# A minibinder for diadenosine tetraphosphate hydrolase

The target is diadenosine tetraphosphate hydrolase from Bacteroidota: MNFKTIEYLKNGNPKQQRAYGVFTKYAVMEHLSPYEPVLAGTIPIAIDVDNSDLDIICYWEDAKQFRTTLTNCFSDYAGYKLSESEVRGQYTVIASFMLAGFEVEVFGQNTPSHEQLAYRHMLIENYLLNMMGGEFRENIRRLKLEGLKTEPAFAQALGLQGDPYLELLKYEKEMAELPQ

The starting binder is: MTDEERRRRSHHPVPPALIERMRRLARQYGLDELLPDIDELAGVWPNEDSLRLAMRVHRRIMRAAAQ

The predicted pose of the binder on its target:
């Protein structure tokens, strides 16, 4: 699976197809094209539950330029909010807004998008879902419906101890030798 | 129910269908040396080491299948 484009959404499940249509109609990824935009989260790997968001991760080299781009492209959408914070020791720019029934979140750091935790987790999670099969996928979905976040749900279903967000990363090496 | 019991109840063995598929494909692609590892995975929920083993076995099979 090539998660560096949104083309896989076009023929995906109904929610994935709706997301493809929204991104295409409103040129979301084109507006973000200078910033390595990647759709991350649960919709790309089909473990979304009710009220799932569209999470886009970005890489900026100039935070001020990135903030200006976000304002110019998205500030007229309902619920637009721009904030800045430190996330796991990194300065992060976050915009959120409503678009065609989706809550969209754009999350940018001075780290290439393919090196960000959200991307790395999504790849590992997708690999595990495909290896383990449908019963495991439904278990993950059940745990998320019970209120767990994604990485905690994976850690619980796999019997992993410690910080789920760090423990899952231990499996990147095991994954790196195969096609997605 | 204790936290340990809840964790155990949330643990599932590697699905039998996956184990049988891994065995079949390992034999098909001449990877019979993997059969003991595949049998070890059956009925045992992964921990860090067994999950690594499962991923390595799965990767070797998928690589062989792609050739």
């Amino acid at each position: 699976m090539n998660f560096k484009t949104i083309e896989y959404l076009k023929n995906g499940n109904p929610k994935q197809q709706r997301a493809y249509g929204v991104f295409t109609k409103y040129a979301v990824m084109e507006h973000l094209s200078p910033y390595e935009p990647v759709l991350a989260g649960t919709i790309p790997i089909a473990i979304d539950v009710d009220n799932s968001d569209l999470d886009i991760i970005c890489y900026w080299e100039d935070a001020k330029q990135f903030r200006t781009t976000l304002t110019n492209c998205f500030s007229d959408y309902a619920g637009y909010k721009l904030s800045e914070s430190e996330v796991r020791g990194q300065y992060t720019v976050i915009a959120s807004f409503m678009l065609a029934g989706f809550e969209v979140e754009v999350f940018g750091q001075n780290t290439p998008s393919h090196e960000q935790l959200a991307y790395r987790h999504m790849l590992i999670e997708n690999y595990l879902l495909n290896m383990m099969g449908g019963e495991f996928r439904e278990n993950i979905r059940r745990l998320k419906l019970e209120g767990l976040k994604t990485e905690p749900a994976f850690a619980q279903a796999l019997g992993l101890q410690g910080d789920p967000y760090l423990e899952l990363l231990k499996y990147e090496k095991e994954m790196a030798e195969l096609p997605q | 129910m204790t936290d340990e019991e809840r964790r155990r109840r949330s643990h599932h063995p590697v699905p039998p269908a996956l184990i049988e598929r891994m065995r079949r494909l390992a034999r098909q692609y001449g990877l019979d040396e993997l059969l003991p590892d595949i049998d070890e995975l059956a009925g045992v929920w992964p921990n860090e080491d067994s999950l690594r083993l499962a991923m390595r076995v799965h990767r070797r099979i998928m690589r062989a299948a792609a050739q």

Every structure and outcome here is a computed prediction, not a laboratory measurement.

## Along the binder's fourth helix

Q: In what direction, if any, would Leu51 to Gln move binding?

A: Sharply downward, by prediction. Leu51 rests against the target's Leu158 and Tyr171, whereas the glutamine candidate cannot be placed reliably on the target. A polar amide probably suits this hydrophobic patch poorly.

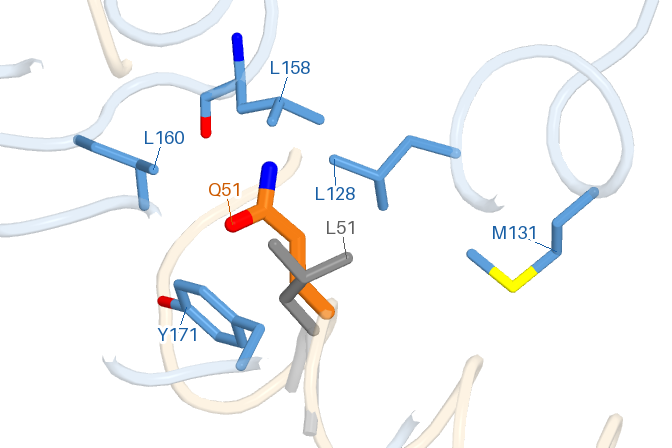
Leu51 to Gln is overlaid on the earlier pose, with the old side chain gray, the new one orange, and target residues including Leu158 and Tyr171 blue. Only one of the repeated predictions is pictured each time, with dashes for its possible hydrogen bonds; the text counts only contacts that most of the models share.

Q: Should the Arg59 to Val candidate bind worse than the parent sequence, the best design so far?

A: No, it is predicted to bind better, and Val59 is carried forward. Arginine forms a salt bridge with the target's Glu174 and hydrogen-bonds to its backbone. Valine gives up both but still touches the target's Glu177 and Leu178, while binder Leu51 gains contact with target Leu160. A compact nonpolar residue may let the helix settle more snugly.

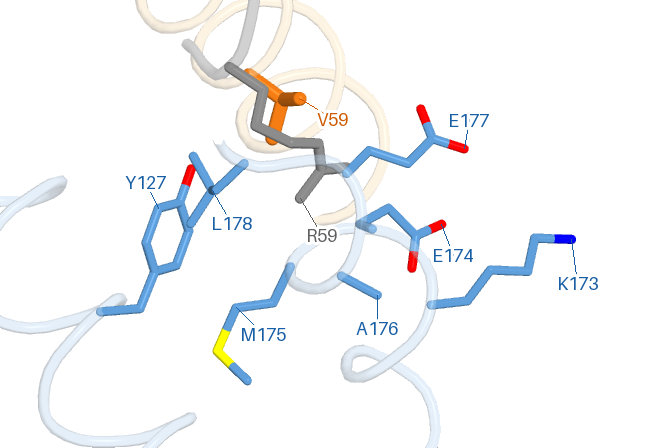
Arg59 to Val is shown with target Glu174, Glu177 and Leu178.

Q: If the binder carried Arg56 to Met, would binding get stronger?

A: No, predicted binding stays about the same, so Arg56 remains. Its salt bridge to the target's Glu174 seems dispensable, since methionine finds no lasting partner. Binder Leu18 and Leu51 also lose touch with target Met131 and Leu160, respectively, without evident cost.

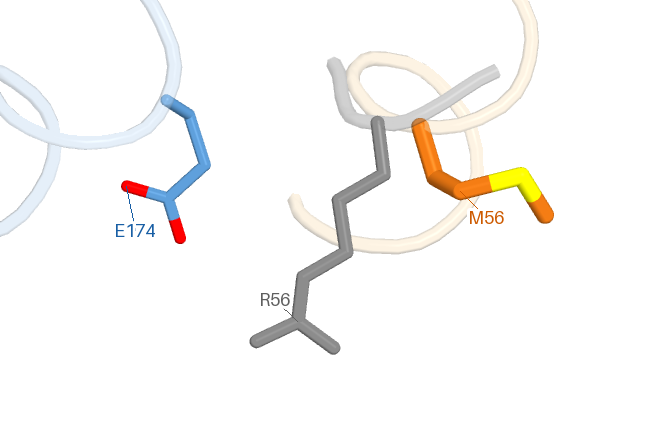
Arg56 to Met is shown with target Glu174.

Q: Which way, if any, would Ala54 to Lys shift binding?

A: Steeply downward in the prediction. Ala54 only grazes the target's Met131, yet lysine leaves no dependable bound arrangement. A long, charged side chain probably fits badly so near a hydrophobic surface.

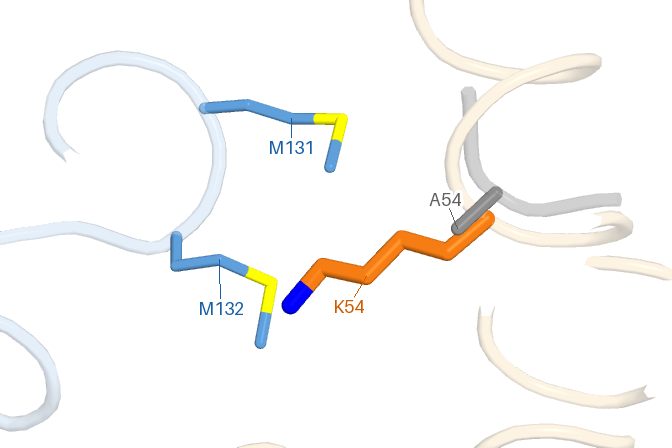
Ala54 to Lys is shown with target Met131 and Met132.

Q: Should Arg52 to Thr bind worse than the parent sequence?

A: No, it is expected to bind better, and Thr52 is kept. Arginine lies against the target's Tyr171 and Glu174, pairing with the latter's charge; threonine merely brushes both. Meanwhile binder Met55 reaches target Met175, and binder Val59 gains packing and a backbone hydrogen bond with target Tyr127. The benefit may come from letting these neighbours approach.

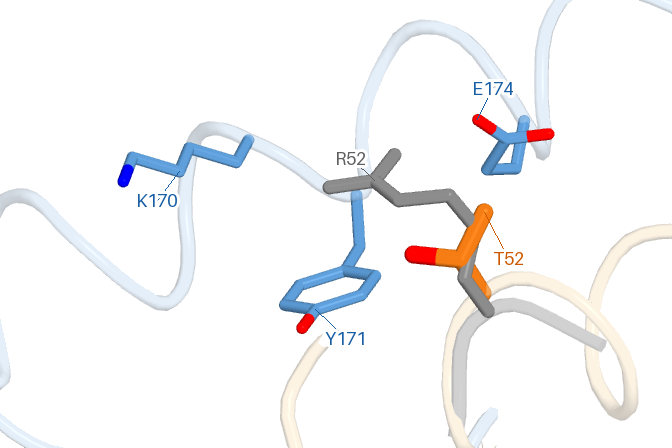
Arg52 to Thr is shown with target Tyr171 and Glu174.

Q: Would Met55 to Tyr strengthen binding?

A: No, modelled binding weakens greatly. Methionine nestles among the target's Tyr127, Tyr171, Glu174 and Met175, and with tyrosine no convincing complex emerges. A rigid, bulky ring likely cannot follow a space that a flexible chain fills.

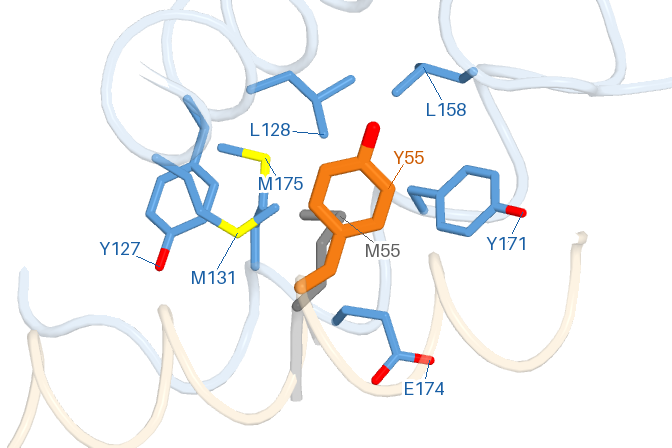
Met55 to Tyr is overlaid on the earlier pose among target Tyr127, Tyr171, Glu174 and Met175.

Q: In what direction, if any, would Leu51 to Lys move binding?

A: Far downward, by prediction. Leucine now contacts the target's Leu158, Leu160 and Tyr171, while the lysine candidate has no trustworthy placement. Together with the glutamine result, this suggests that the patch needs a nonpolar partner.

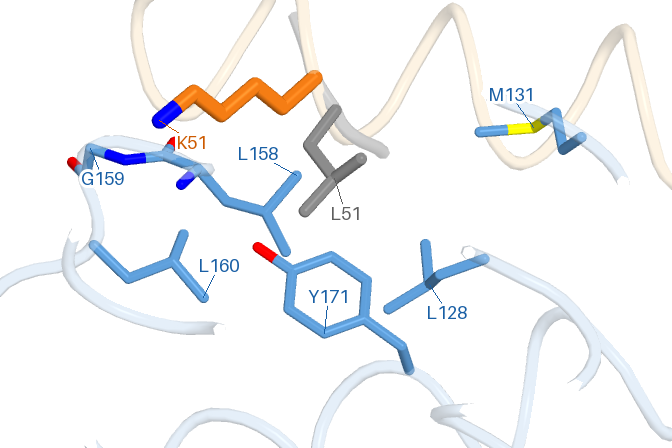
Leu51 to Lys is overlaid on the earlier pose beside target Leu158, Leu160 and Tyr171.

Q: Should Arg63 to Met bind worse than the parent sequence?

A: Yes, it is predicted to bind far worse. Arginine hydrogen-bonds to the backbone of the target's Glu177, whereas methionine only leans on that residue. Losing a positively charged hydrogen-bond donor near the acidic end of a target helix may be the cause.

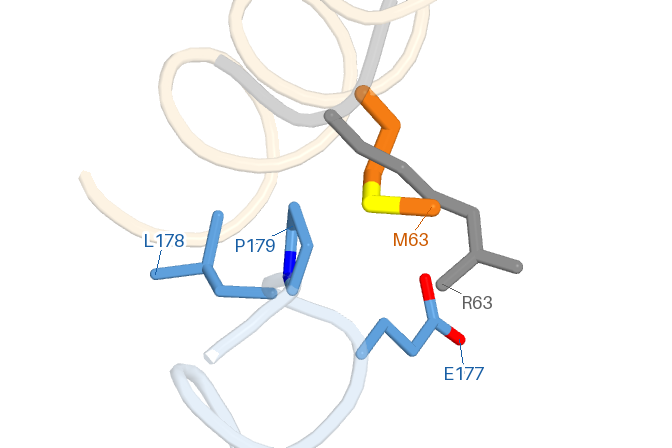
Arg63 to Met is shown with target Glu177, Leu178 and Pro179.

## The binder's first loop and its helices

Q: If the binder carried Ser10 to Gly, would binding get stronger?

A: Yes, predicted binding becomes much stronger, and Gly10 joins the parent sequence. Serine has no consistent target contact from this loop position, but glycine's backbone hydrogen-bonds to the target's Asn139. The backbones of binder Arg7 and Arg9 also gain hydrogen bonds to target Arg142 and Gln156, respectively, and binder His11 meets target Leu158. Glycine's conformational freedom plausibly allows a better-fitting loop.

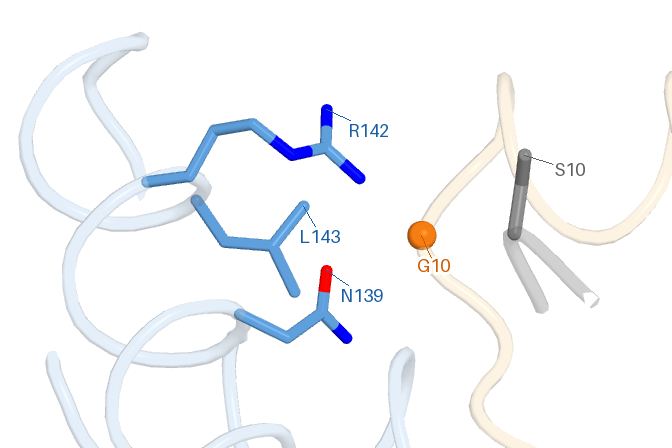
Ser10 to Gly is shown near target Asn139 and Arg142, with the old binder overlaid on the new pose.

Q: Which way, if any, would Arg56 to Ala, in the fourth helix, shift binding?

A: Neither way; the prediction hardly moves, and Arg56 stays. Alanine trades packing and a salt bridge with the target's Glu174 for a glancing touch. As with methionine, the charge pair appears to add little.

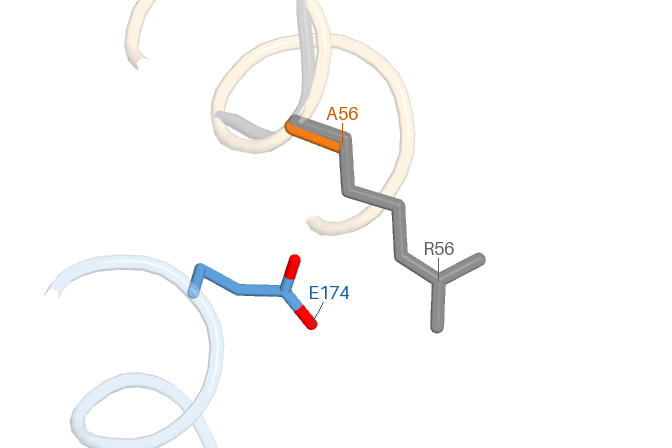
Arg56 to Ala is shown with target Glu174.

Q: Should Leu18 to Ala, in the second helix, bind worse than the parent sequence?

A: Yes, it is expected to bind worse. Leucine covers the target's Met131, while alanine touches neighbouring Met132 and binder Ala54 picks up Met131. Binder Arg7 loses its bond to target Arg142, and binder His12 loses contacts with target Glu135 and Phe136. Leucine's bulk may therefore help position the loop.

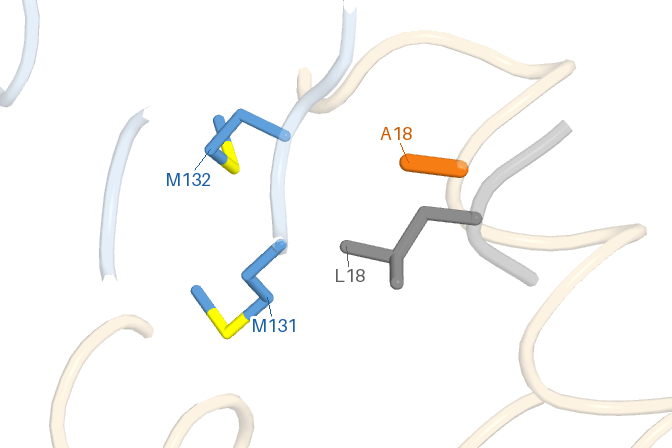
Leu18 to Ala is shown with target Met131 and Met132.

Q: Would Arg9 to Asn, in the first helix, strengthen binding?

A: No, computed binding is about the same, and Arg9 is retained. Both residues hydrogen-bond to the target's Gln156 through their backbone, which probably explains why the side chain matters little.

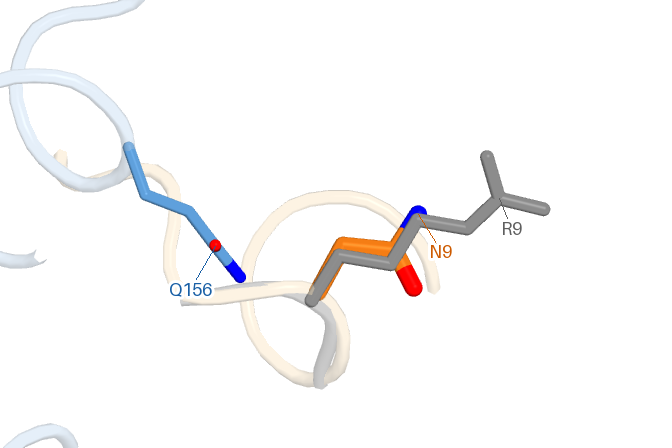
Arg9 to Asn is shown with target Gln156.

Q: In what direction, if any, would His11 to Ser move binding?

A: Strongly downward, by prediction. Histidine sits against the target's Leu158 and Gly159, while serine contacts Ala157 instead. Binder Arg7, Arg9 and Gly10 all lose their backbone hydrogen bonds to the target, suggesting that the ring holds this loop in place.

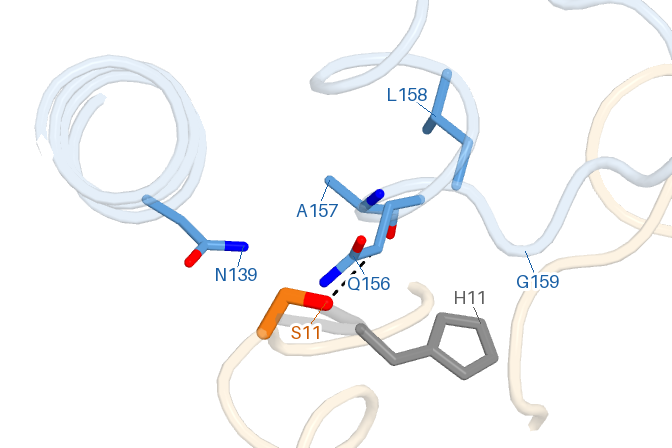
His11 to Ser is shown with target Ala157, Leu158 and Gly159.

## Polar contacts of the fourth and second helices

Q: Should Glu48 to Ala bind worse than the parent sequence?

A: No, it is predicted to bind about equally, and Glu48 stays. At the start of the fourth helix, glutamate forms a salt bridge with the target's Lys170 but also lies near its negatively charged Glu167. Alanine removes both attraction and repulsion, which may cancel, and preserves the backbone hydrogen bond to target Tyr171.

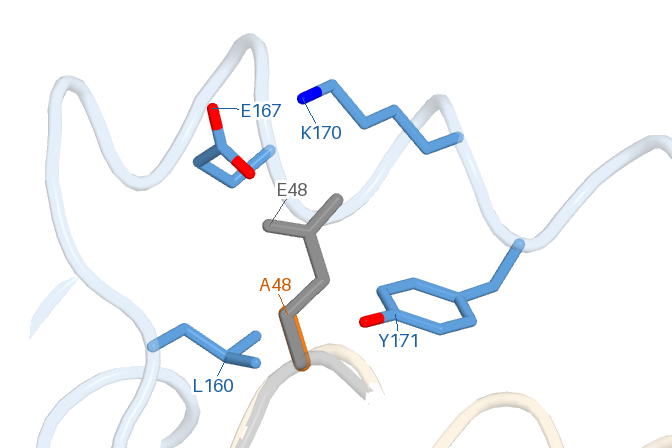
Glu48 to Ala is shown with target Glu167, Lys170 and Tyr171.

Q: If the fourth helix carried His58 to Ile, would binding get stronger?

A: No, modelled binding becomes much weaker. Histidine presses against the target's Tyr127 and Met131 and hydrogen-bonds to the tyrosine; isoleucine keeps only Met131. Binder Met62 gains contact with target Pro179, but binder Arg7, Arg21 and Glu48 lose hydrogen bonds. The site seems to need polar bonding as well as packing.

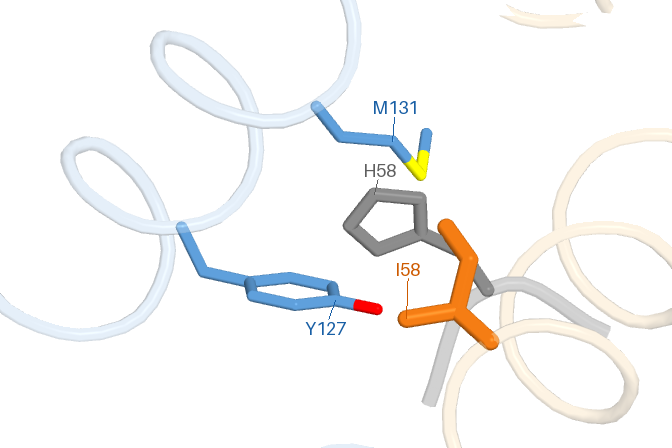
His58 to Ile is shown with target Tyr127 and Met131.

Q: Which way, if any, would Arg21 to Met, in the second helix, shift binding?

A: Predicted binding stays roughly level, and Arg21 remains. Arginine hydrogen-bonds to the backbone of the target's Met131, while methionine makes no persistent contact. That bond apparently contributes little.

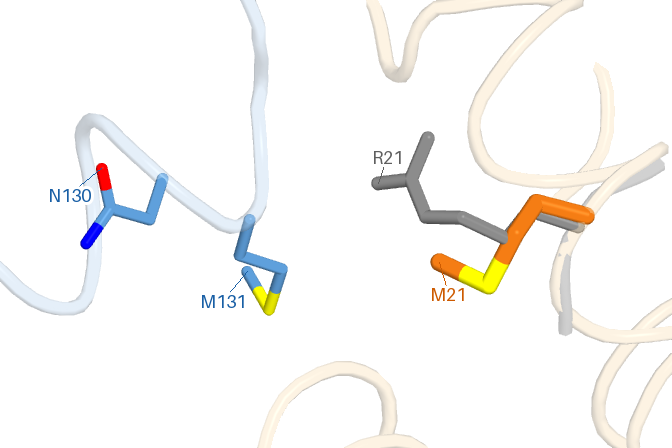
Arg21 to Met is shown with target Asn130 and Met131.

## The whole interface

The best design combines Ser10 to Gly, Arg52 to Thr and Arg59 to Val, and is predicted to bind far better than the starting binder: MTDEERRRRGHHPVPPALIERMRRLARQYGLDELLPDIDELAGVWPNEDSLTLAMRVHVRIMRAAAQ

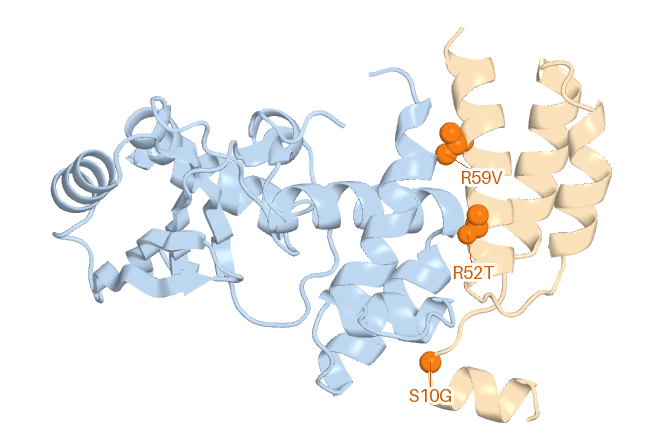
The final complex shows the target in pale blue and the binder in pale orange, with side chains that differ from the start as orange spheres.

The predictions favor a fourth helix that offers nonpolar Leu51 to the target's Leu158, Leu160 and Tyr171, and flexible Met55 to the space between its Tyr127 and Tyr171. They also favor hydrogen-bonding His58 beside target Tyr127, Arg63 near target Glu177, and compact threonine and valine over arginine at binder positions 52 and 59. Elsewhere on the binder, they prefer flexible Gly10, the ring of His11 and the hydrophobic bulk of Leu18.

Binder positions 9, 21, 48 and 56 tolerate the substitutions tried, so a salt bridge or hydrogen bond alone does not mark a side chain as essential. The predictions argue against polar or charged residues at 51, a long charged one at 54, a bulky ring at 55, nonpolar replacements at 58 and 63, and small side chains at 11 and 18.